An exposed β-sheet is an awkward surface to bind. Its edge offers backbone hydrogen bonds to a well-aligned strand, while its face can mix aromatic rings that favor burial with charged groups that need water or a partner. The site considered here, on a TIGR02266 family protein from Cystobacterineae, posed both problems at once.

Target sequence: MDGNRRHKRIPSRLRCWCEGDNVTFYARVGDLSEGGLFLRTSTPLARGSRTLVRLHGEDRHELRAEATVIWARSEESSAAQGGEQAGPPGMGLQFAELAPPALEHLRRILAQEQRGTGALD

Starting minibinder, 94 residues: GLRVIFDINVKTGERRLRVFDKNGKLILDEDATKEIIFSEKEKKLLEKAKKTPEGLEDFSKAILEKMIDLVKKNGLPVTDDNEFVFRLIDSNNQ

Here is the predicted structure of the unmutated complex.
Amino acid sequence: MDGNRRHKRIPSRLRCWCEGDNVTFYARVGDLSEGGLFLRTSTPLARGSRTLVRLHGEDRHELRAEATVIWARSEESSAAQGGEQAGPPGMGLQFAELAPPALEHLRRILAQEQRGTGALD
Amino acid sequence: GLRVIFDINVKTGERRLRVFDKNGKLILDEDATKEIIFSEKEKKLLEKAKKTPEGLEDFSKAILEKMIDLVKKNGLPVTDDNEFVFRLIDSNNQ
């Protein structure tokens, strides 16, 4: 019934590889959820760009997830928007539908990040 | 952190390194063609990168240390907050 926890964005200290058309990023993940992540970059890809994300948790197994850029905030756009809509530059990535083993892997990474961010339950 | 952008022209072999500070100001703009030499393994990875998106990541992982070394050689700090961007450029302006 209450699904907010499963879809909640959790702050992350991970860095990930994100590969688009003829470009690869190695950059910090700002936050992570079951549905996607925010990648911190000053040069985001255009909305609609298809990417491949590779994440590692504590267990050393690489999660590979296809994702689409669903919004982007450039450094110039971030400055021009001002206060309440302003945020760090980067891009929001929405994961494609994950097969059950990949989704379970993502959930393990999320649990690890929640423990690793210094938050105590 | 610094934003490090590495461009490779796959047609000419030219390699360009640009570094921007945290405020977005360009602080290094270098032709890296002579500074970053690819091994035979890295050359093979580059050929795969031209054909598949996964290949570009594998290539980029293989040369990341060389990029870090070049940034340090230019007197710039490398921290965990650095952003690295690897791009392939060809005759189609991709």

All structures and outcomes below are predictions from a structural model, plausible but never checked by measurement.

In the starting design, the binder's fourth strand paired with the target backbone at Asn22, Thr24 and Tyr26. Its second helix lay across target Trp17, and an acidic loop faced target Arg15 and Arg28. Each variant made one or two replacements in the running best, the top-ranked binder up to that point, and was compared with it.

## Phe84Trp

Binder Phe84, in the fourth strand, shared a backbone hydrogen bond with target Tyr26 and rested against it. With tryptophan there, predicted binding held steady versus the running best. The larger ring kept both interactions, apparently adding little, and phenylalanine stayed.

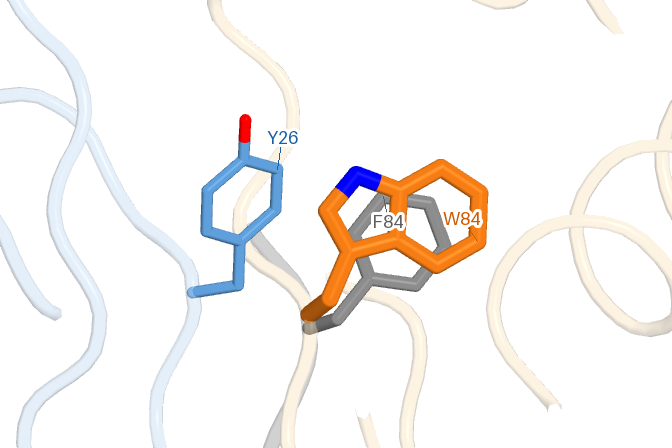
Phe84Trp beside target Tyr26, with the old side chain gray, the new one orange and target residues blue, as in all the close-ups. Each close-up shows one of several predicted models, with close polar atoms joined by dashes; the text goes by what most predictions agree on, which may be fewer bonds.

## Asn23Tyr

Binder Asn23 sat in a loop, just grazing target Glu75. The Asn23Tyr variant showed unchanged binding in the model. Tyrosine found no lasting partner, suggesting a peripheral position, and was not kept.

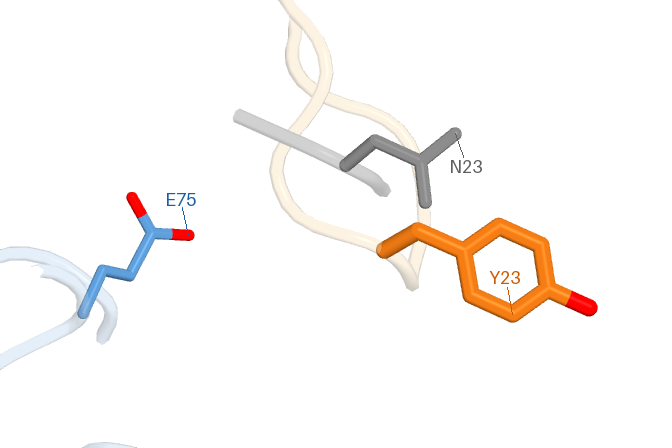
Asn23Tyr, shown with target Glu75.

## Lys61Phe

On the binder's second helix, Lys61 lay against target Trp17 and formed a salt bridge with target Glu62, close to the like charge of target Arg54. Phenylalanine weakened predicted affinity, and no reliable bound arrangement emerged. Lysine probably suited this spot because it offered both a hydrocarbon stem for the ring and a charged tip for the acid.

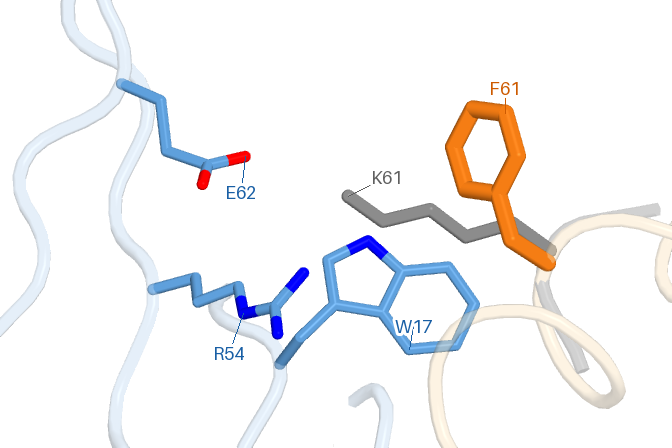
Lys61Phe among target Trp17, Arg54 and Glu62.

## Leu64Arg

One helical turn along, binder Leu64 nestled against target Trp17 and Tyr26. Arginine was expected to weaken binding severely. The model could not place this variant with confidence, but forcing a charge into an aromatic patch suited to leucine was a likely cause.

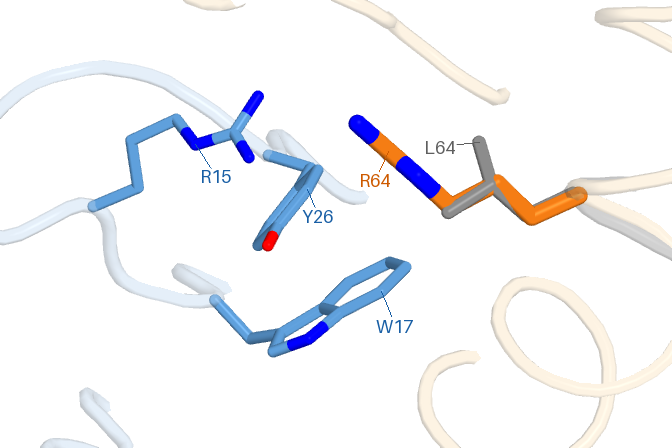
Leu64Arg laid onto the earlier design's pose, with target Arg15, Trp17 and Tyr26.

## Gly55Asn and Glu83Val

Binder Gly55, in the second helix, only brushed target Glu19. Binder Glu83, in the fourth strand, touched target Ala27 and hydrogen-bonded to target Thr41 and the Ser42 backbone. With both replacements, the binder was predicted to grip far worse, and its placement became uncertain. Valine's side chain cannot make those hydrogen bonds, although the loss of glycine may also have mattered.

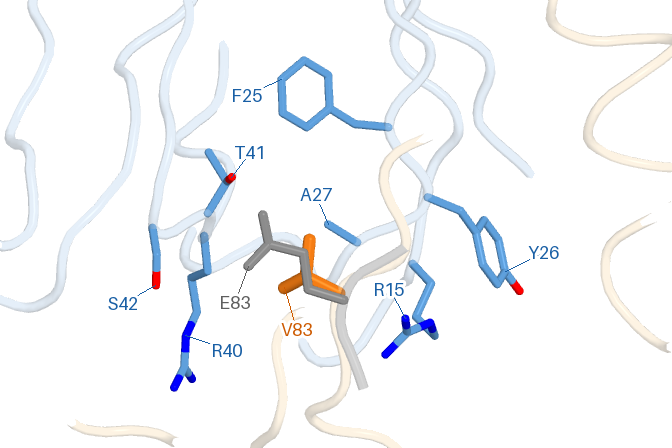
Glu83Val near target Ala27, Thr41 and Ser42.

## Leu56Arg

Leu56, early in the binder's second helix, leaned on target Asn22, Val23 and Thr24. Arginine stabilized the modelled complex, and this variant became the running best. The new side chain reached target Asp21 and hydrogen-bonded to the backbone there and at Gly20. Exposed carbonyls in an acidic turn plausibly suited a long, positive donor better than leucine.

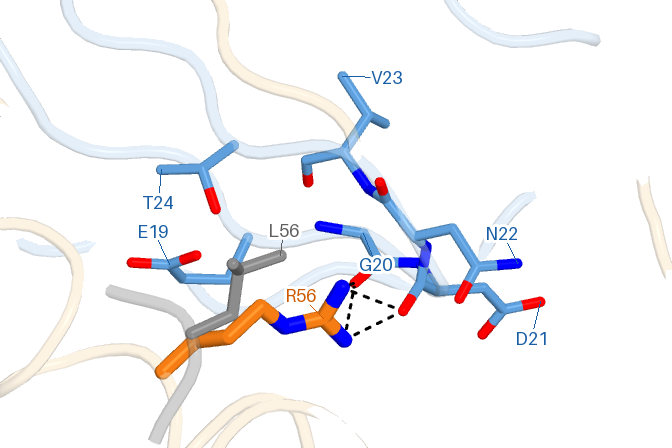
Leu56Arg beside the target stretch from Glu19 to Thr24.

## Arg56Met and Glu57Gln

Binder Arg56 held that turn, while its neighbor Glu57 formed salt bridges with target Arg54 and Arg64. When both were replaced, predicted binding deteriorated. Methionine lay against target Glu19 and Thr24, and glutamine hydrogen-bonded to target Arg54 and the Leu52 backbone. These neutral contacts apparently failed to repay what was lost, though neither replacement could be blamed alone.

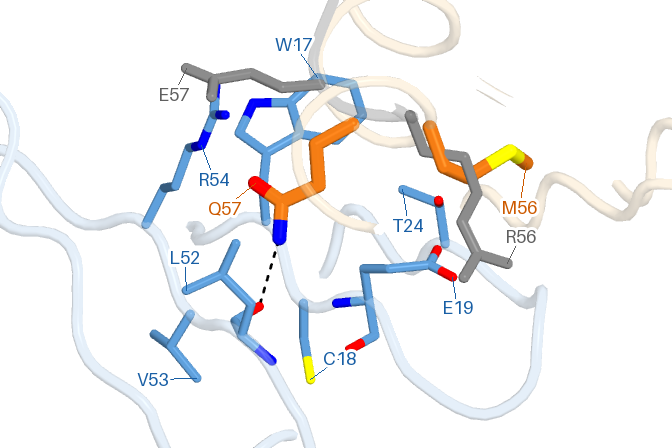
Arg56Met and Glu57Gln with target Glu19, Thr24, Leu52 and Arg54.

## Met67Val

Met67, in the binder's second helix, had no persistent contact with the target. The Met67Val variant showed about the same computed binding. Valine made no contact either, and although binder Arg56 shifted toward target Glu19 and Asn22, the running best stood.

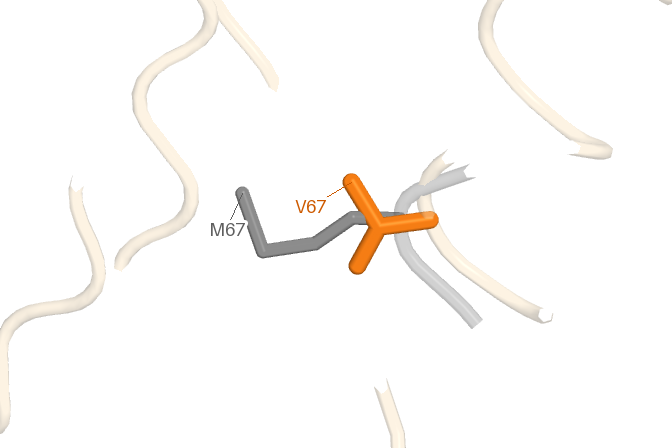
Met67Val, with no target residue near enough to draw.

## Glu57Ile and Asp81Glu

Binder Glu57 paired with target Arg54 and Arg64 but sat near the like charge of target Glu62. In the binder's acidic loop, Asp81 paired with target Arg28. The two replacements left predicted affinity as it was and were not kept. Isoleucine settled against target Leu52, Arg54 and Arg64, while Glu81 bridged to target Arg13 and Arg28. Gains and losses may have cancelled.

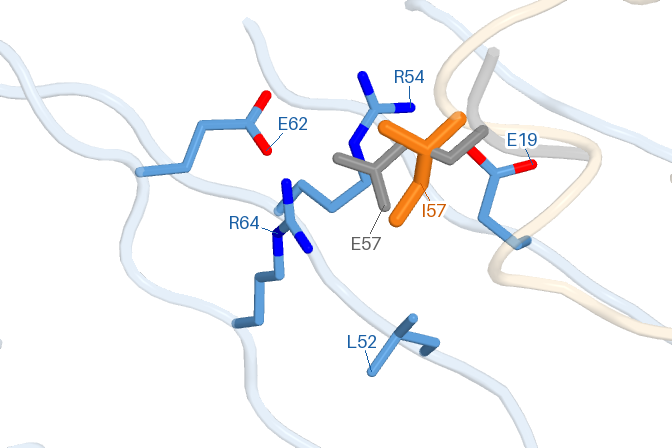
Glu57Ile among target Leu52, Arg54, Glu62 and Arg64.

## Glu83Tyr

Binder Glu83 hydrogen-bonded to target Thr41 and the Ser42 backbone. Tyrosine was expected to weaken binding greatly. It still touched target Ala27 and Thr41 and kept the Ser42 bond, but the hydrogen bond to Thr41 disappeared. Together with the valine variant, this suggested a site fitted to glutamate's carboxylate.

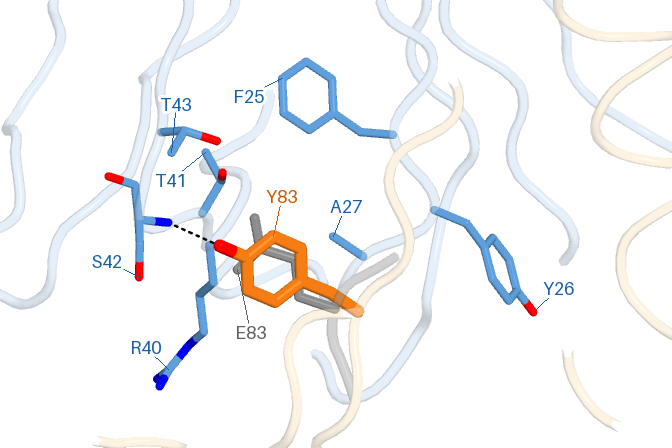
Glu83Tyr beside target Ala27, Thr41 and Ser42.

## Asp80Glu and Asn93Gln

Of these binder loop residues, Asp80 had a salt bridge to target Arg15 and a backbone hydrogen bond to target Arg28, while Asn93 had no regular partner. With both lengthened, the modelled binder gripped about the same, and neither was kept. Glu80 moved its salt bridge to target Arg28, probably an even trade, and Gln93 stayed out of contact.

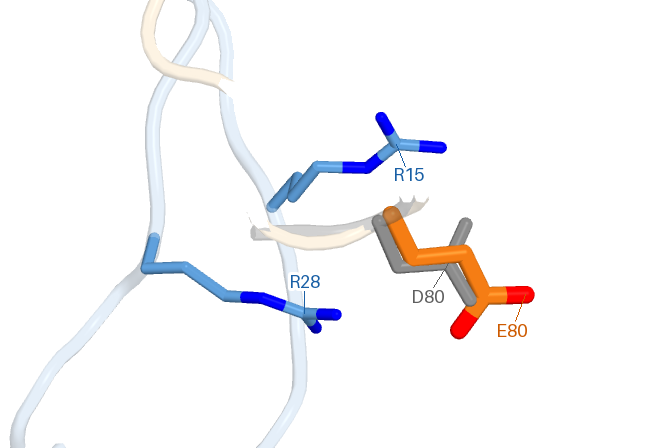
Asp80Glu with target Arg15 and Arg28.

## Phe84Trp alongside Arg56

Binder Phe84, still paired with target Tyr26, was again replaced by tryptophan, now in the design carrying Arg56. The predicted stability of the complex was unchanged. Tryptophan preserved the same Tyr26 contacts, so either ring seemed adequate, and phenylalanine remained.

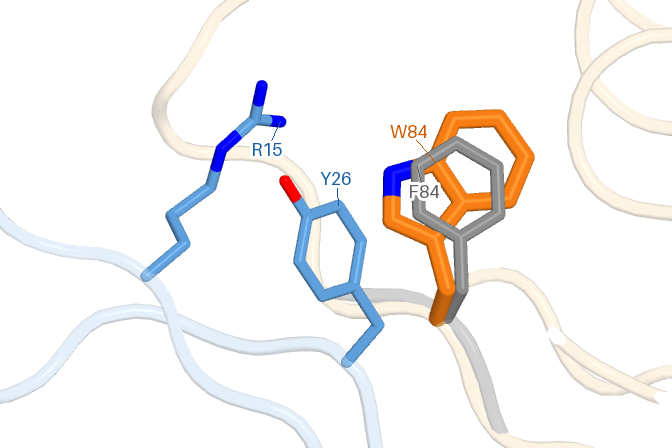
Phe84Trp with target Arg15 and Tyr26.

## Leu64Ser and Phe86Met

Binder Leu64 covered target Trp17 and Tyr26, while Phe86, in the fourth strand, met target Thr24 through both backbone and side chain. With the two replaced, predicted binding deteriorated sharply. Serine lost touch with the target, and methionine kept only the backbone bond. Uncovering the aromatic patch would fit the Leu64Arg result, but this pair did not isolate the cause.

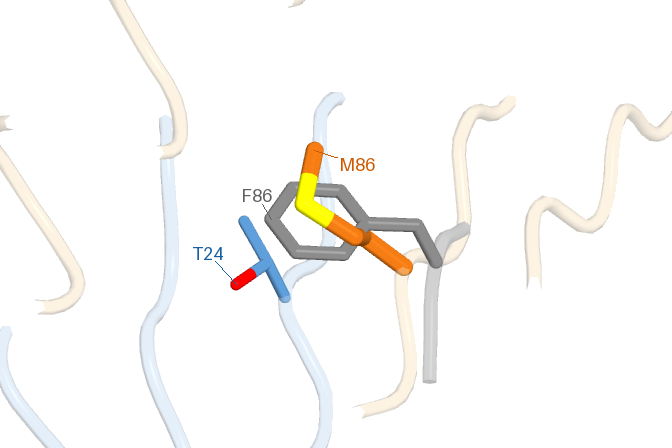
Phe86Met beside target Thr24.

## Arg56Thr and Phe84Val

Binder Arg56 bonded to the target backbone at Gly20 and Asp21, and binder Phe84 rested on target Tyr26. The double variant showed greatly reduced binding in the model, with no dependable bound geometry. Both new side chains were short and branched, so lost reach at either position could have contributed.

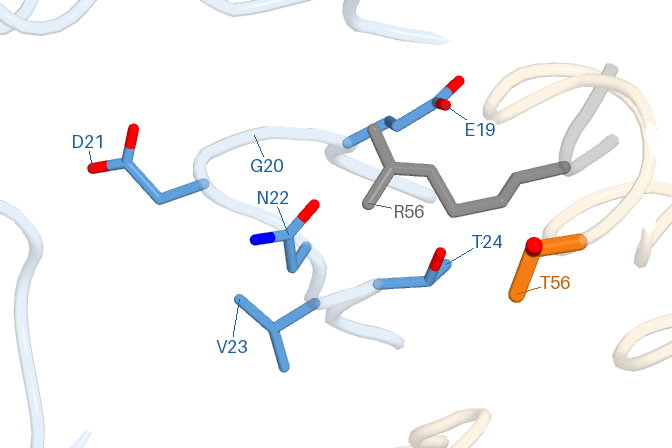
Arg56Thr beside target residues Glu19 through Thr24.

## Arg56Ile

Here binder Arg56, with its hydrogen bonds to the target turn, was replaced alone. Isoleucine weakened predicted affinity by a large margin. It merely skimmed target Glu19 and Thr24, supporting the idea that this position benefited from length and a positive, hydrogen-bonding tip.

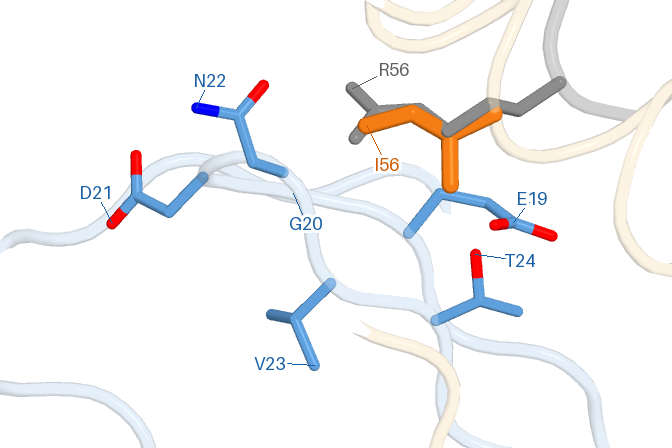
Arg56Ile with target Glu19, Gly20, Asp21 and Thr24.

## Phe84Val

Binder Phe84, whose ring lay on target Tyr26, was next changed to valine alone. This was expected to weaken binding. The backbone hydrogen bond survived but the side-chain packing did not, which likely explained why tryptophan had been tolerated and valine was not.

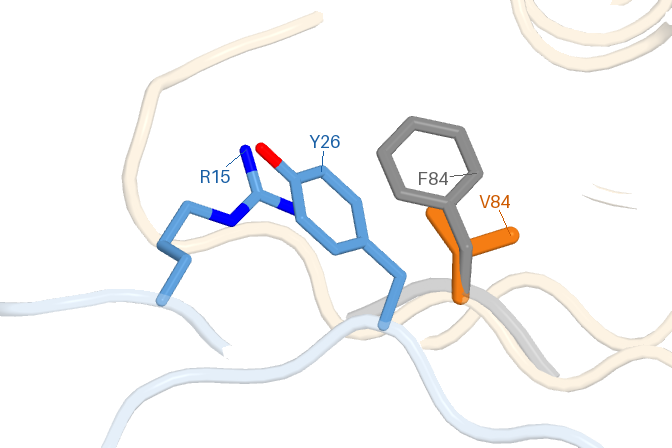
Phe84Val near target Arg15 and Tyr26.

## Phe86Asn

Binder Phe86 leaned on target Thr24 and shared a backbone hydrogen bond with it. With asparagine, the binder was predicted to grip better, and the replacement joined Arg56 in the running best. Asn86 retained just the backbone bond, so the contacts did not explain the gain.

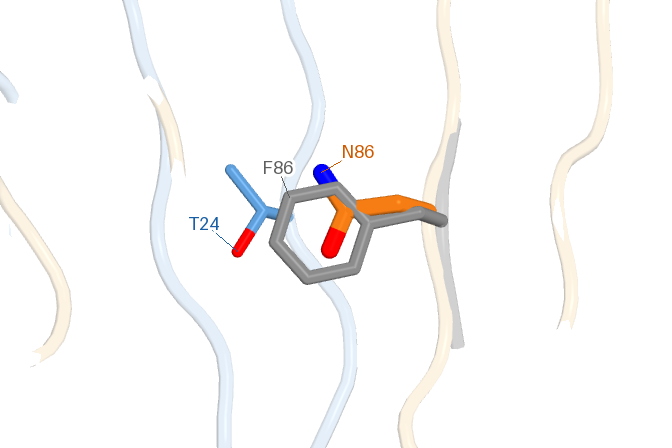
Phe86Asn beside target Thr24.

## Glu83Asn and Val85Leu

In the binder's fourth strand, Glu83 bonded to target Thr41 and Ser42, and Val85 sat against target Phe25. Replacing both strongly destabilized the modelled complex, leaving no trustworthy pose. Asparagine, shorter and uncharged, may have missed glutamate's partners, though the bulkier leucine could also have disturbed the strand.

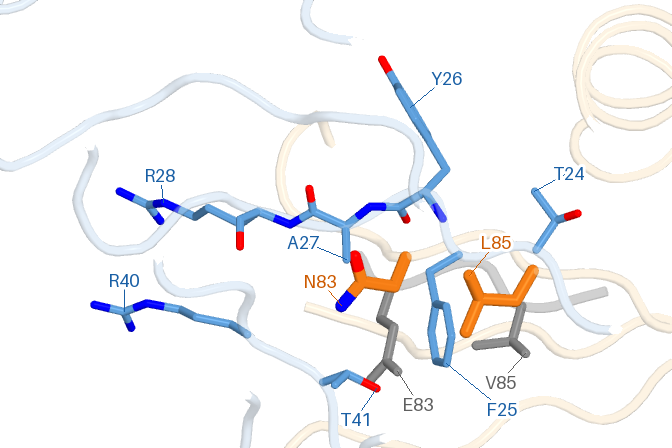
Glu83Asn and Val85Leu laid onto the earlier design's pose, with target Phe25, Ala27 and Thr41.

## Glu57Ile and Asn82Asp

Binder Glu57 touched target Arg54 and paired with target Arg64, still near target Glu62. Binder Asn82, in the loop, scarcely reached target Tyr26. With both replaced, predicted binding improved, giving a new running best.

Ile57 fitted against target Trp17, Glu19, Leu52 and Arg54, while Asp82 only grazed target Arg15 and Tyr26. Binder Glu54 and Asp58 gained salt bridges to target Arg54, and binder Arg56 traded its bonds to the turn's backbone for one to target Asn22. Better packing and extra negative charge near target Arg15 may both have helped. Glu57Ile had made no net difference in its earlier pairing, so it could not take sole credit.

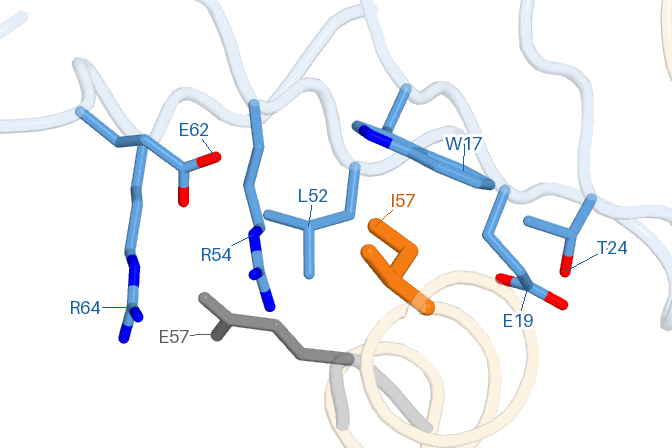
Glu57Ile among target Trp17, Glu19, Leu52 and Arg54.

## What this target wants

The best design overall carried Leu56Arg, Glu57Ile, Asn82Asp and Phe86Asn. Its predicted binding was far better than that of the start, and its interface was modelled with confidence.

Its sequence: GLRVIFDINVKTGERRLRVFDKNGKLILDEDATKEIIFSEKEKKLLEKAKKTPEGRIDFSKAILEKMIDLVKKNGLPVTDDDEFVNRLIDSNNQ

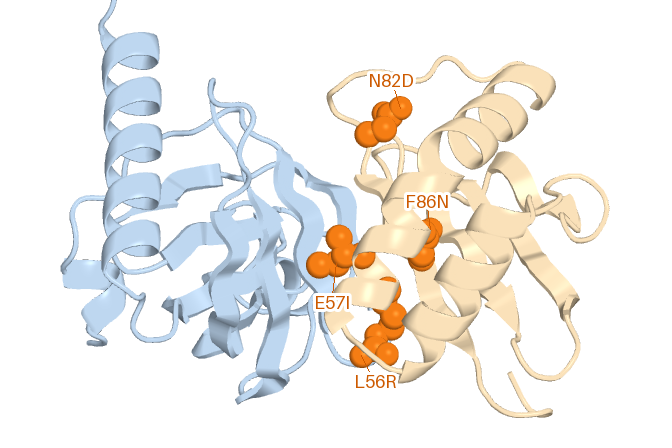
The whole final complex, with the target pale blue, the binder pale orange and side chains that differ from the start as orange spheres.

The predictions favored a binder strand that paired through positions 84, 86 and 88 with target Tyr26, Thr24 and Asn22. Along it, they preferred glutamate at 83 to hydrogen-bond with target Thr41, an aromatic ring at 84 against target Tyr26, and asparagine over phenylalanine at 86.

On the binder's helix, they favored arginine at 56 for the target's acidic turn, lysine at 61 to span target Trp17 and Glu62, and leucine at 64 over the aromatic patch. Isoleucine at 57 did well together with aspartate at 82. The acids at binder positions 80 and 81, facing target arginines, appeared tolerant of extra length.

The changes to avoid, by these predictions, were a short or purely hydrophobic side chain at 56, phenylalanine at 61, a charged or small polar residue at 64, and the loss of either the glutamate at 83 or the ring at 84.